# Minibinder replacements against a Heliomicrobium B12-binding domain

The target is a B12-binding domain containing protein from Heliomicrobium modesticaldum.

Target sequence: MNRINVAQEHYCSAATQMIMAQLYPFVFSGPSKNRRLVATSVSGELHEIGIRMVADFLEMDGWDTYYLGASTPAANVVQALRDNNAQVLALSATMTFHVRNVEDMIRVVRAAKDVGNVKIMVGGYPFNIEKDLWRQVGADAYAADALAAVDTANRLVTGE

Starting binder: MSLRERVRALLEQELAETRAELANSTSEFERRMLREYIEQLEDGLEELANDPNATDRVIKQFPF

In silico complex, binder last:
């Protein structure tokens, strides 16, 4: 019996062309949690393996993830949260001078009343080296890496 | 596919993309940043190849 079809039935028609390049959808993952996360980086940088791992590992954990890429305008992030009915927003910043962009993004998201209560998780080097910075920018949680991000996203939506 | 194999695939893809960017970059600052990133990716891949228990450690080398 093919366990892939049981775990990922909504992939059946759309995932065929990705199978040969990405065998990841065929690795066993748990049942869908009916949880949605939007992920983006506020940096203009082109290298976002950490946030890519976050999205990928959450998919393995049963979340639907929507990775917007780098430098997504705040209005587009708000629209993505709205369109996907997302419970969590994950924001990455690599450089210390990007922290203001995270704060500005969070402010815009919070001001949008229909999505302003979304749980916001931040990560990246600036947040790893300054313990309280995630609180200062207005996030709900911090995660140091993608393994921690899976645990943190789950805790955020269960209220723990 | 195991978590180790999945992490290796992500690192290999990112390394290929970053090498392509370096090949097209003319900014000295950008080139330095790309070379440092390439070294980090290569170190992660080497660690995965040499130690079957390295997966969590390698993941933690790449901040969220």
């Amino acid at each position: 019996m093919n366990r892939i079809n049981v775990a990922q039935e909504h992939y059946c028609s759309a995932a065929t062309q990705m199978i040969m390049a990405q065998l990841y959808p065929f690795v066993f993952s748990g049942p869908s949690k009916n949880r949605r996360l939007v992920a983006t980086s506020v940096s203009g940088e082109l290298h976002e393996i950490g946030i890519r791992m976050v999205a990928d590992f959450l998919e393995m954990d049963g979340w639907d993830t929507y990775y917007l890429g780098a430098s997504t305008p705040a209005a587009n992030v708000v629209q993505a949260l709205r369109d996907n009915n997302a419970q969590v927003l994950a924001l990455s910043a690599t450089m210390t001078f990007h922290v203001r962009n995270v704060e500005d993004m969070i402010r815009v998201v919070r001001a949008a009343k229909d999505v302003g209560n979304v749980k916001i998780m931040v990560g990246g080097y600036p947040f790893n080296i300054e313990k309280d910075l995630w609180r200062q920018v207005g996030a709900d949680a911090y995660a140091a890496d993608a393994l921690a991000a899976v645990d943190t996203a789950n805790r955020l939506v269960t209220g723990e | 596919m195991s978590l180790r194999e999945r992490v290796r695939a992500l690192l290999e893809q990112e390394l290929a993309e970053t090498r392509a960017e370096l090949a097209n970059s003319t900014s000295e600052f950008e080139r330095r940043m790309l070379r440092e990133y390439i070294e980090q990716l290569e170190d992660g891949l080497e660690e995965l190849a040499n130690d079957p228990n390295a997966t969590d450690r390698v993941i933690k080398q790449f901040p969220f």

However plausible they look, the structures and binding effects described here are computed and have not been measured.

## Round 1: A9M/S27D

The binder with A9M/S27D scores above the starting sequence and becomes the parent sequence. Neither position 9 in helix 1 nor position 27 in the following loop holds a consistent target contact before or after, so the contacts leave the gain unexplained.

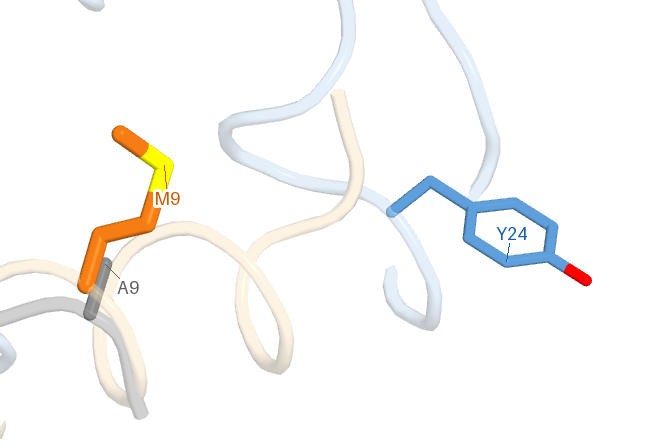
A9M near target Y24, with the old side chain gray, the new one orange and target residues blue. In every panel, a dashed line is a polar contact in that particular model; the text follows the consensus of the predictions, so the two can differ.

## Round 2: F62K/F64H

With F62K/F64H, predicted binding is sharply reduced. In the parent's C-terminal tail, F62 rests on target I49, while F64 fills a largely nonpolar pocket that includes target I51, V54, A90, M121 and V122. The variant cannot be placed reliably. A charged lysine and a polar histidine probably suit these greasy surfaces poorly.

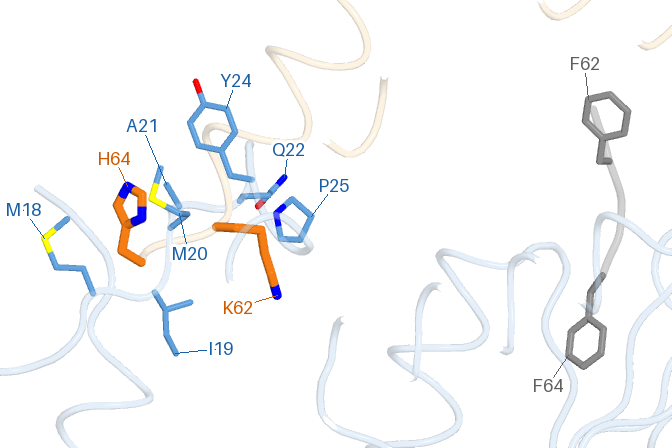
F62K/F64H laid onto the parent's pose, with target residues M18 to P25.

## Round 3: E14L/F62W

E14L/F62W is predicted to bind worse than the parent. E14, in helix 1, touches target I49 and forms a salt bridge with target R52; leucine merely leans against the arginine. W62 keeps target I49 and adds M53, but binder L11 loses I49 and binder D56 loses target L147. Either the lost polar group or the bulkier ring could be responsible.

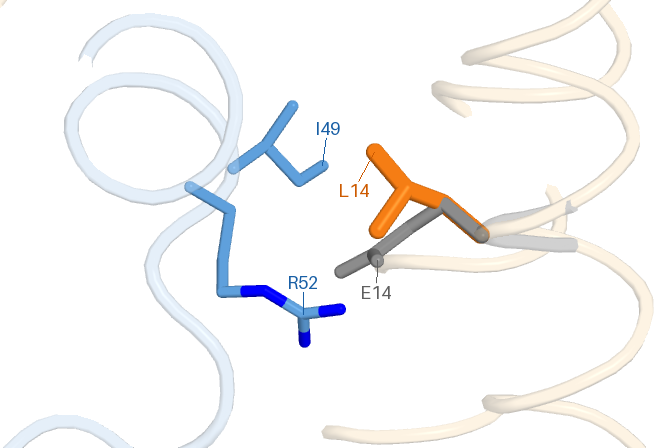
E14L with target I49 and R52, the old binder laid onto the new pose.

## Round 4: L11V/F62L

L11V/F62L scores far below the parent. L11 in helix 1 and F62 in the tail both cover target I49, and with smaller side chains at both sites the model finds no dependable binding position. Staying hydrophobic is apparently not enough, and reach or shape may matter too.

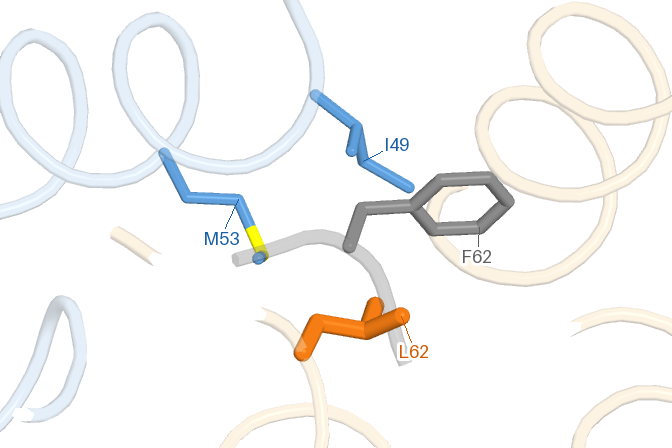
F62L with target I49 and M53.

## Round 5: Y37F/K60R/P63G/F64Q

Under Y37F/K60R/P63G/F64Q, the modelled interface deteriorates badly. F37 in helix 2 still meets target H47, but the binder moves and its C-terminal end loosens. R60 only grazes target D145, G63 gives up the proline's contact with target G124, and Q64 leaves the pocket to brush target G124, Y125 and N128. The vacated pocket is a likely cause, perhaps compounded by glycine's flexibility.

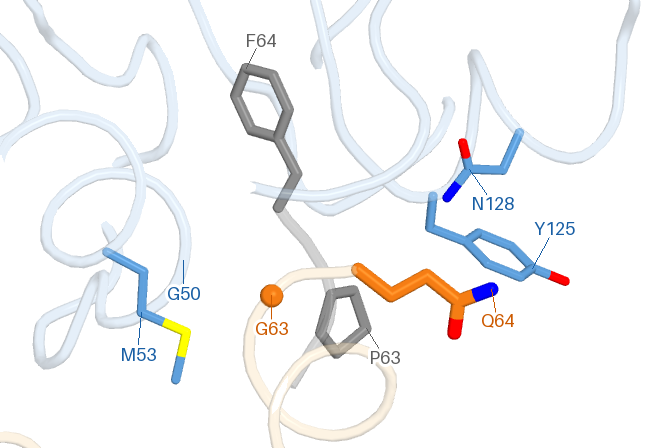
P63G/F64Q with target G50, M53, Y125 and N128, the old binder laid onto the new pose.

## Round 6: E14Q/A20V/F29E/Q40E

The modelled interface improves with E14Q/A20V/F29E/Q40E, and this variant becomes the parent sequence. Q14 gives up the salt bridge to target R52 and lies against target E48 and I49, while binder Y37 gains a hydrogen bond to the E48 backbone. Positions 20, 29 and 40 make no lasting target contact in either form. The gain cannot be assigned to any one replacement.

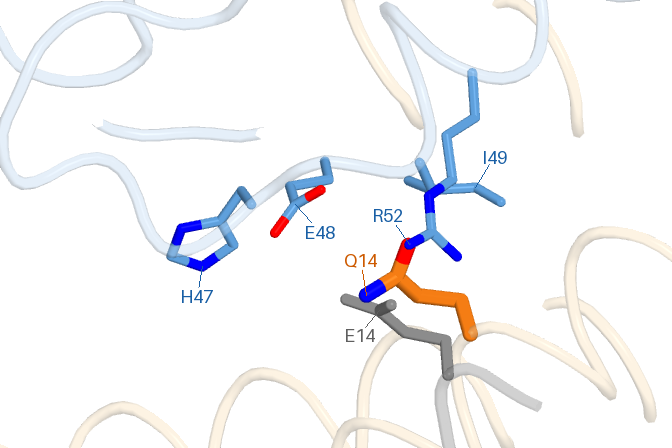
E14Q with target H47, E48, I49 and R52.

## Round 7: R6Y/Q14E/Y37F/F64Q

R6Y/Q14E/Y37F/F64Q is predicted to bind much worse. In helix 1, Y6 trades the salt bridge with target D56 for a hydrogen bond, and E14 pairs with target R52 again. F37, lacking a hydroxyl, loses the hydrogen bonds to the backbone of target E48 and I49.

Q64 retains backbone hydrogen bonds with target S92 and A144, but of the pocket wall it covers only V54 and G123. The binder also changes position. This suggests that the tail's backbone bonds cannot make up for the combined losses.

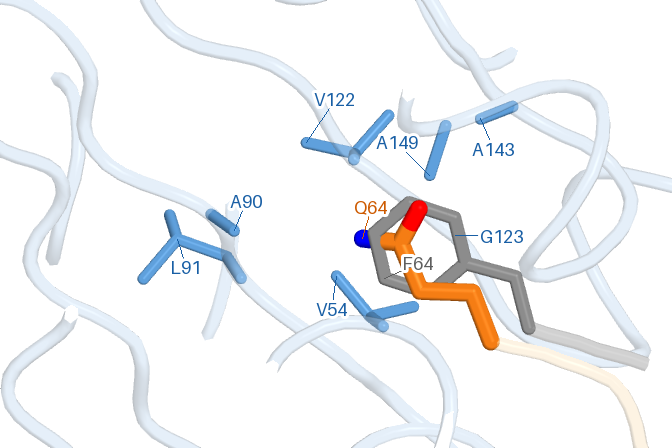
F64Q with target V54, A90, L91, V122, G123, A143 and A149.

## Round 8: Q14E

Q14E alone leaves predicted binding essentially unchanged, and the parent is kept. Like glutamine, glutamate lies against target E48 and I49. It also hydrogen bonds to their backbone and restores the R52 salt bridge, with no net benefit, possibly because pairing charges costs them their contact with water. Position 14 therefore seems unlikely to explain either the gain in round 6 or the loss in round 7 by itself.

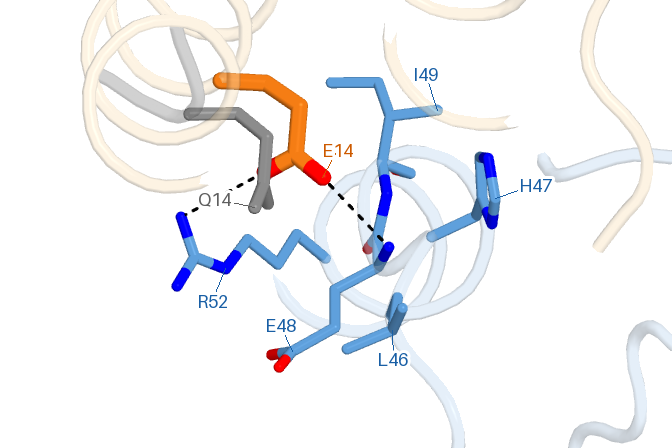
Q14E with target L46, H47, E48, I49 and R52.

## Round 9: F62I/F64W

Predicted binding falls steeply with F62I/F64W. The parent's tail contacts with target I49 and the pocket give way to an unreliable placement. Tryptophan may be too large for a cavity that fits phenylalanine, although the branched isoleucine at position 62 could also be at fault.

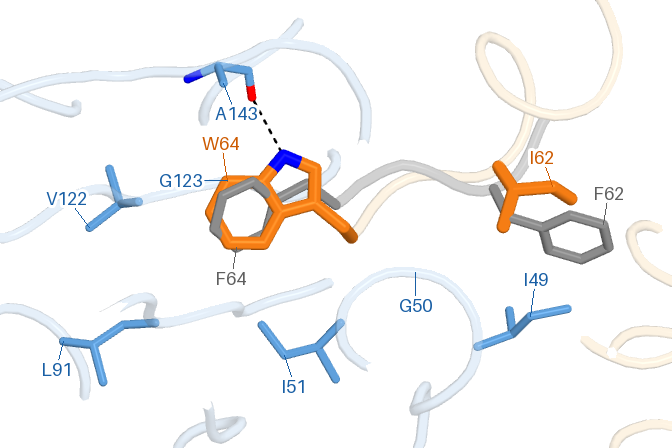
F62I/F64W with target I49, G50, I51, L91, V122, G123 and A143.

## Round 10: M9V/L11E

M9V/L11E scores below the parent. M9 touches target Y24 in the current parent, and the shorter valine does not. E11 still reaches target I49 but brings a charge to a nonpolar side chain, which is probably unfavorable. Binder K60 also loses its contact with target D145.

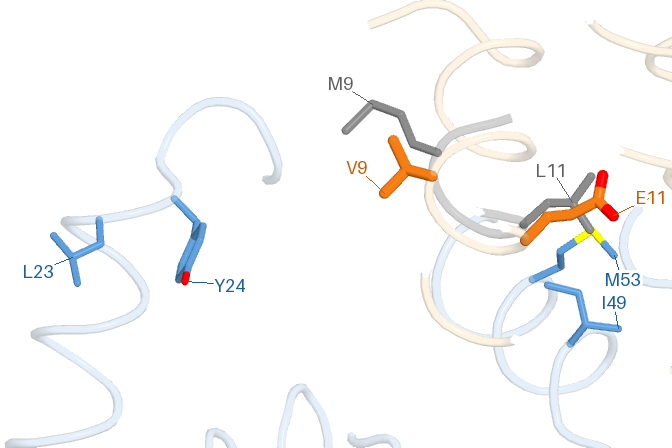
M9V/L11E with target L23, Y24, I49 and M53.

## Round 11: L11V/F64N

With L11V/F64N, the modelled interface deteriorates severely. V11 maintains contact with target I49. N64 hydrogen bonds to the backbone of target A143 and A146, but abandons I51, A90, M121 and V122 in the pocket. Those polar bonds, even with a new salt bridge from binder K60 to target D145, seem a poor substitute for a buried ring.

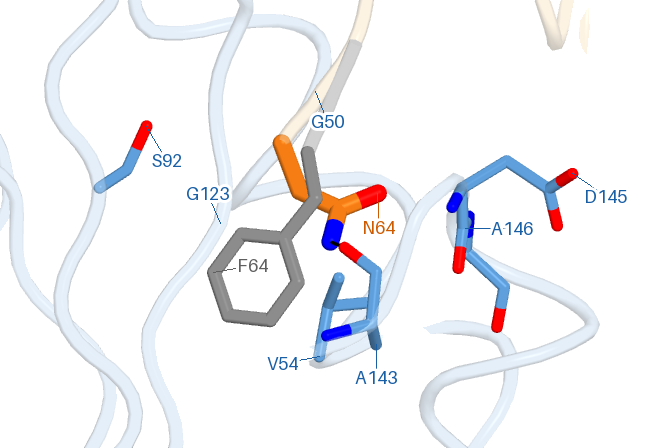
F64N with target G50, V54, S92, G123, A143, D145 and A146.

## Round 12: L3F/V7L/M9G/F64L

L3F/V7L/M9G/F64L scores well below the parent, by a large margin. In helix 1, F3 extends from target F57 to M60 and L147, L7 moves from target F57 to M53, and G9 loses target Y24. L64 touches only target V54, G123 and D145 and lacks the backbone bonds to S92 and A144. Leucine appears to underfill the pocket, and glycine may also weaken the helix.

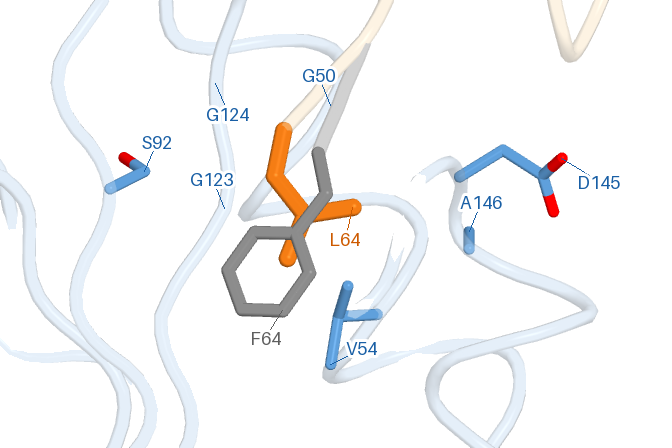
F64L with target G50, V54, S92, G123, G124, D145 and A146.

## Round 13: L10M/L11V/I59V/F62I

Predicted binding is greatly reduced by L10M/L11V/I59V/F62I, although each position keeps its partners. M10 adds target R52 to M53 and D56, V11 stays on target I49, and I62 adds target M53 to I49. V59, in helix 3, still meets target M53, F57 and L147. Elsewhere, binder R6 loses its salt bridge to target D56. These changes hardly account for so large a drop, but the smaller side chains may fit less snugly.

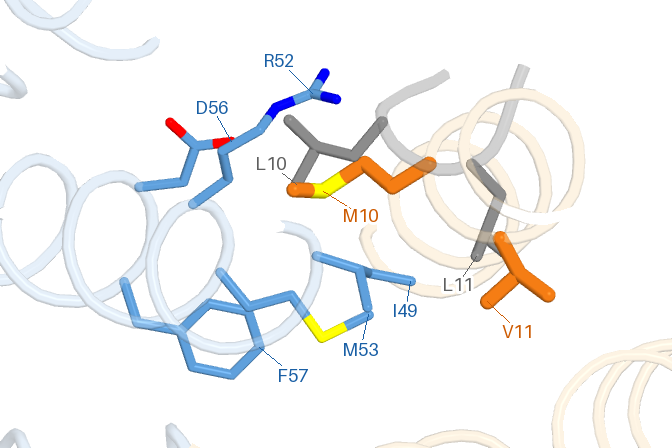
L10M/L11V with target I49, R52, M53, D56 and F57.

## Round 14: M9I

M9I scores about level with the parent, which stays in place. Isoleucine drops the methionine's contact with target Y24 at no evident cost. That contact looks dispensable, which points to L11E as the likelier cause of the decline in round 10.

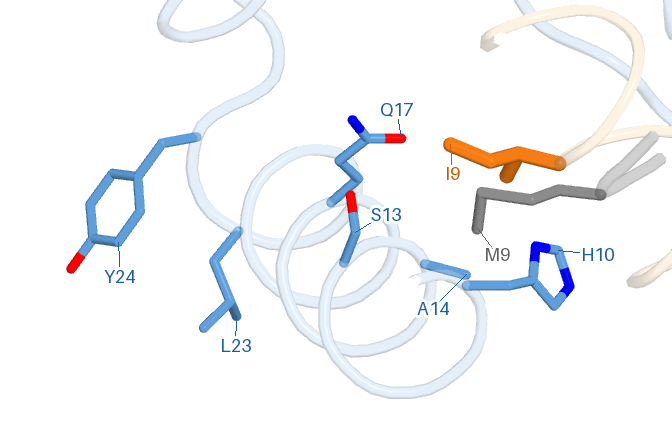
M9I with target H10, S13, A14, Q17, L23 and Y24.

## Round 15: E21K

E21K is predicted to bind better and is carried forward in the parent sequence. E21, in helix 1, sits near the similarly negative target E48, whereas lysine forms a salt bridge with it. This is the only replacement in the round, so turning repulsion into attraction is the likely source of the gain.

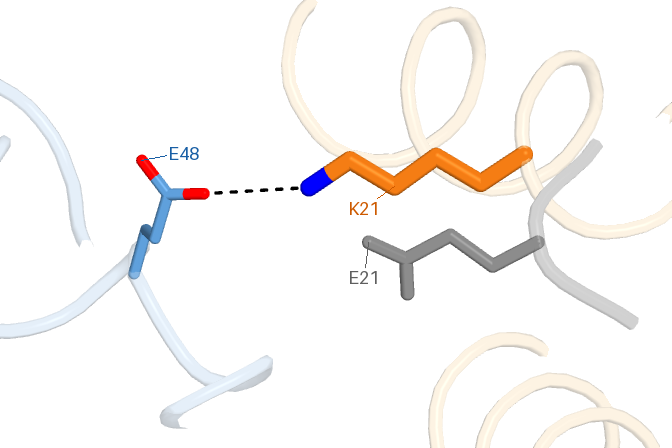
E21K with target E48.

## Round 16: Q14N/E30F/L41F/P63L

Q14N/E30F/L41F/P63L scores far below the parent and has no trustworthy modelled position. In the parent, Q14 hydrogen bonds to the backbone of target I49, and in helix 2, E30 grazes target L46 while L41 touches I49. P63 lies against target G124 and Y125. A shorter amide, crowding at I49 or a less rigid tail could each contribute.

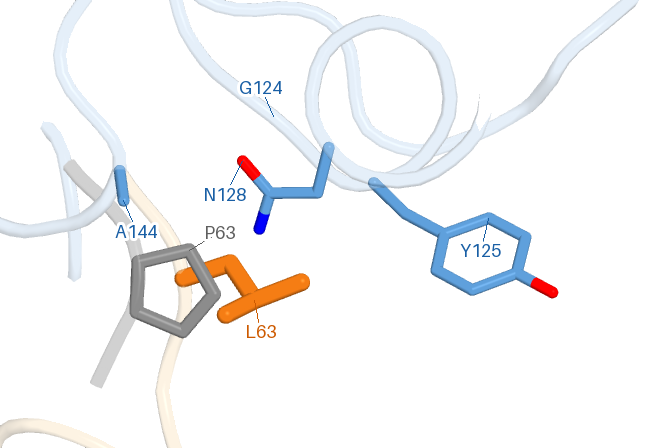
P63L with target G124, Y125, N128 and A144.

## Round 17: M1F/R6F/M33Y/Y37M

The modelled interface deteriorates greatly with M1F/R6F/M33Y/Y37M. At the N-terminus, F1 moves from target Y24 to M20 and F28. F6 gains target Y24, F28 and F57 but forfeits the salt bridge to target D56. In helix 2, Y33 adds hydrogen bonds to the target backbone from L46 to E48, while M37 loses the tyrosine's bonds to E48 and I49.

Binder L10 and L11 also lose target M53 and I49, respectively, and binder K21 ends up near the positive target R52. The new aromatic contacts seem to come at the expense of the central fit.

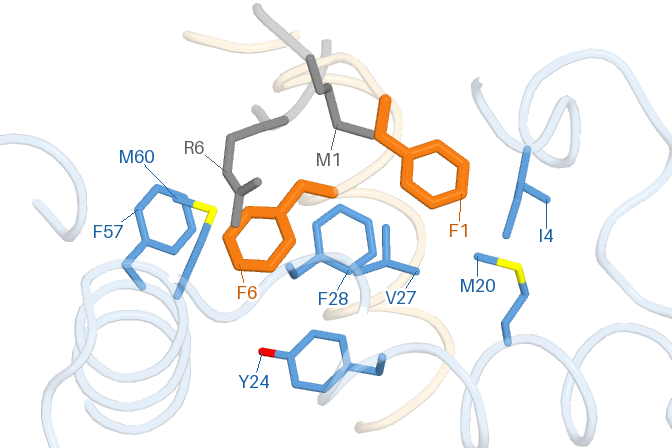
M1F/R6F with target I4, M20, Y24, V27, F28, F57 and M60.

## Round 18: L3I/L10T/L41V/I59R

L3I/L10T/L41V/I59R is predicted to bind far worse. I3 keeps target F57 but loses M60, T10 retains target M53 while exchanging D56 for I49 and R52, and V41 stays on target I49. R59 adds a salt bridge to target D145, yet binder D56 and P63 lose target L147 and G124. Placing threonine and arginine against a hydrophobic face may cost more than the bridge returns.

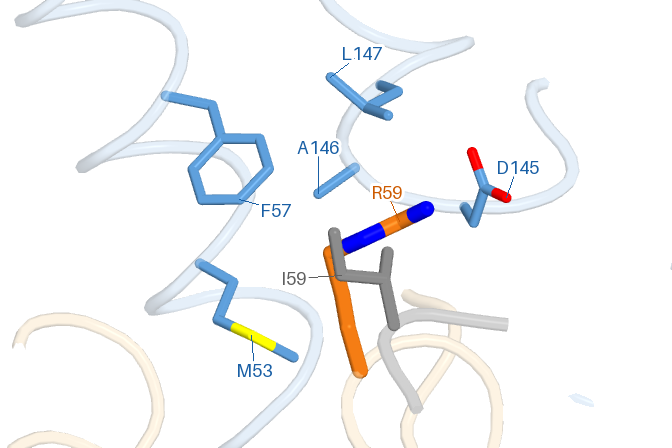
I59R with target M53, F57, D145, A146 and L147.

## The resulting binder

The best design is the parent from round 15, carrying A9M/E14Q/A20V/E21K/S27D/F29E/Q40E. It scores far above the starting binder, and its interface is predicted with confidence.

Final binder: MSLRERVRMLLEQQLAETRVKLANSTDEEERRMLREYIEELEDGLEELANDPNATDRVIKQFPF

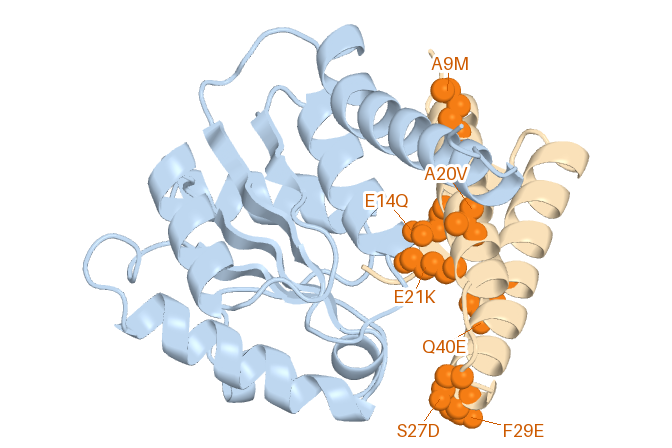
The final complex, with the target pale blue, the binder pale orange and the side chains that differ from the start as orange spheres.

## What this target wants from a binder

The predictions favor a terminal phenylalanine at binder position 64, with its ring in the pocket around target I51, V54, A90, M121 and V122 and its backbone bonded to target S92 and A144. Every variant with a polar, smaller or larger residue there scores far lower, though each also carries other replacements. P63 may help hold the tail in place.

They also favor well-fitted hydrophobic side chains: binder L11, L41 and F62 around target I49, and binder L3, V7, L10 and I59 across target M53, F57, M60 and L147.

Around this core, the favored design pairs binder R6, E17 and K21 with target D56, R52 and E48, respectively, with the lysine supported by a single replacement. Binder Y37 hydrogen bonds to the backbone of target E48 and I49. Position 14 accepts glutamine or glutamate, and position 9 methionine or isoleucine.

The predictions argue against an acidic residue beside target E48, against shrinking or charging the hydrophobic core, and against trading its fit for extra salt bridges or peripheral aromatic contacts.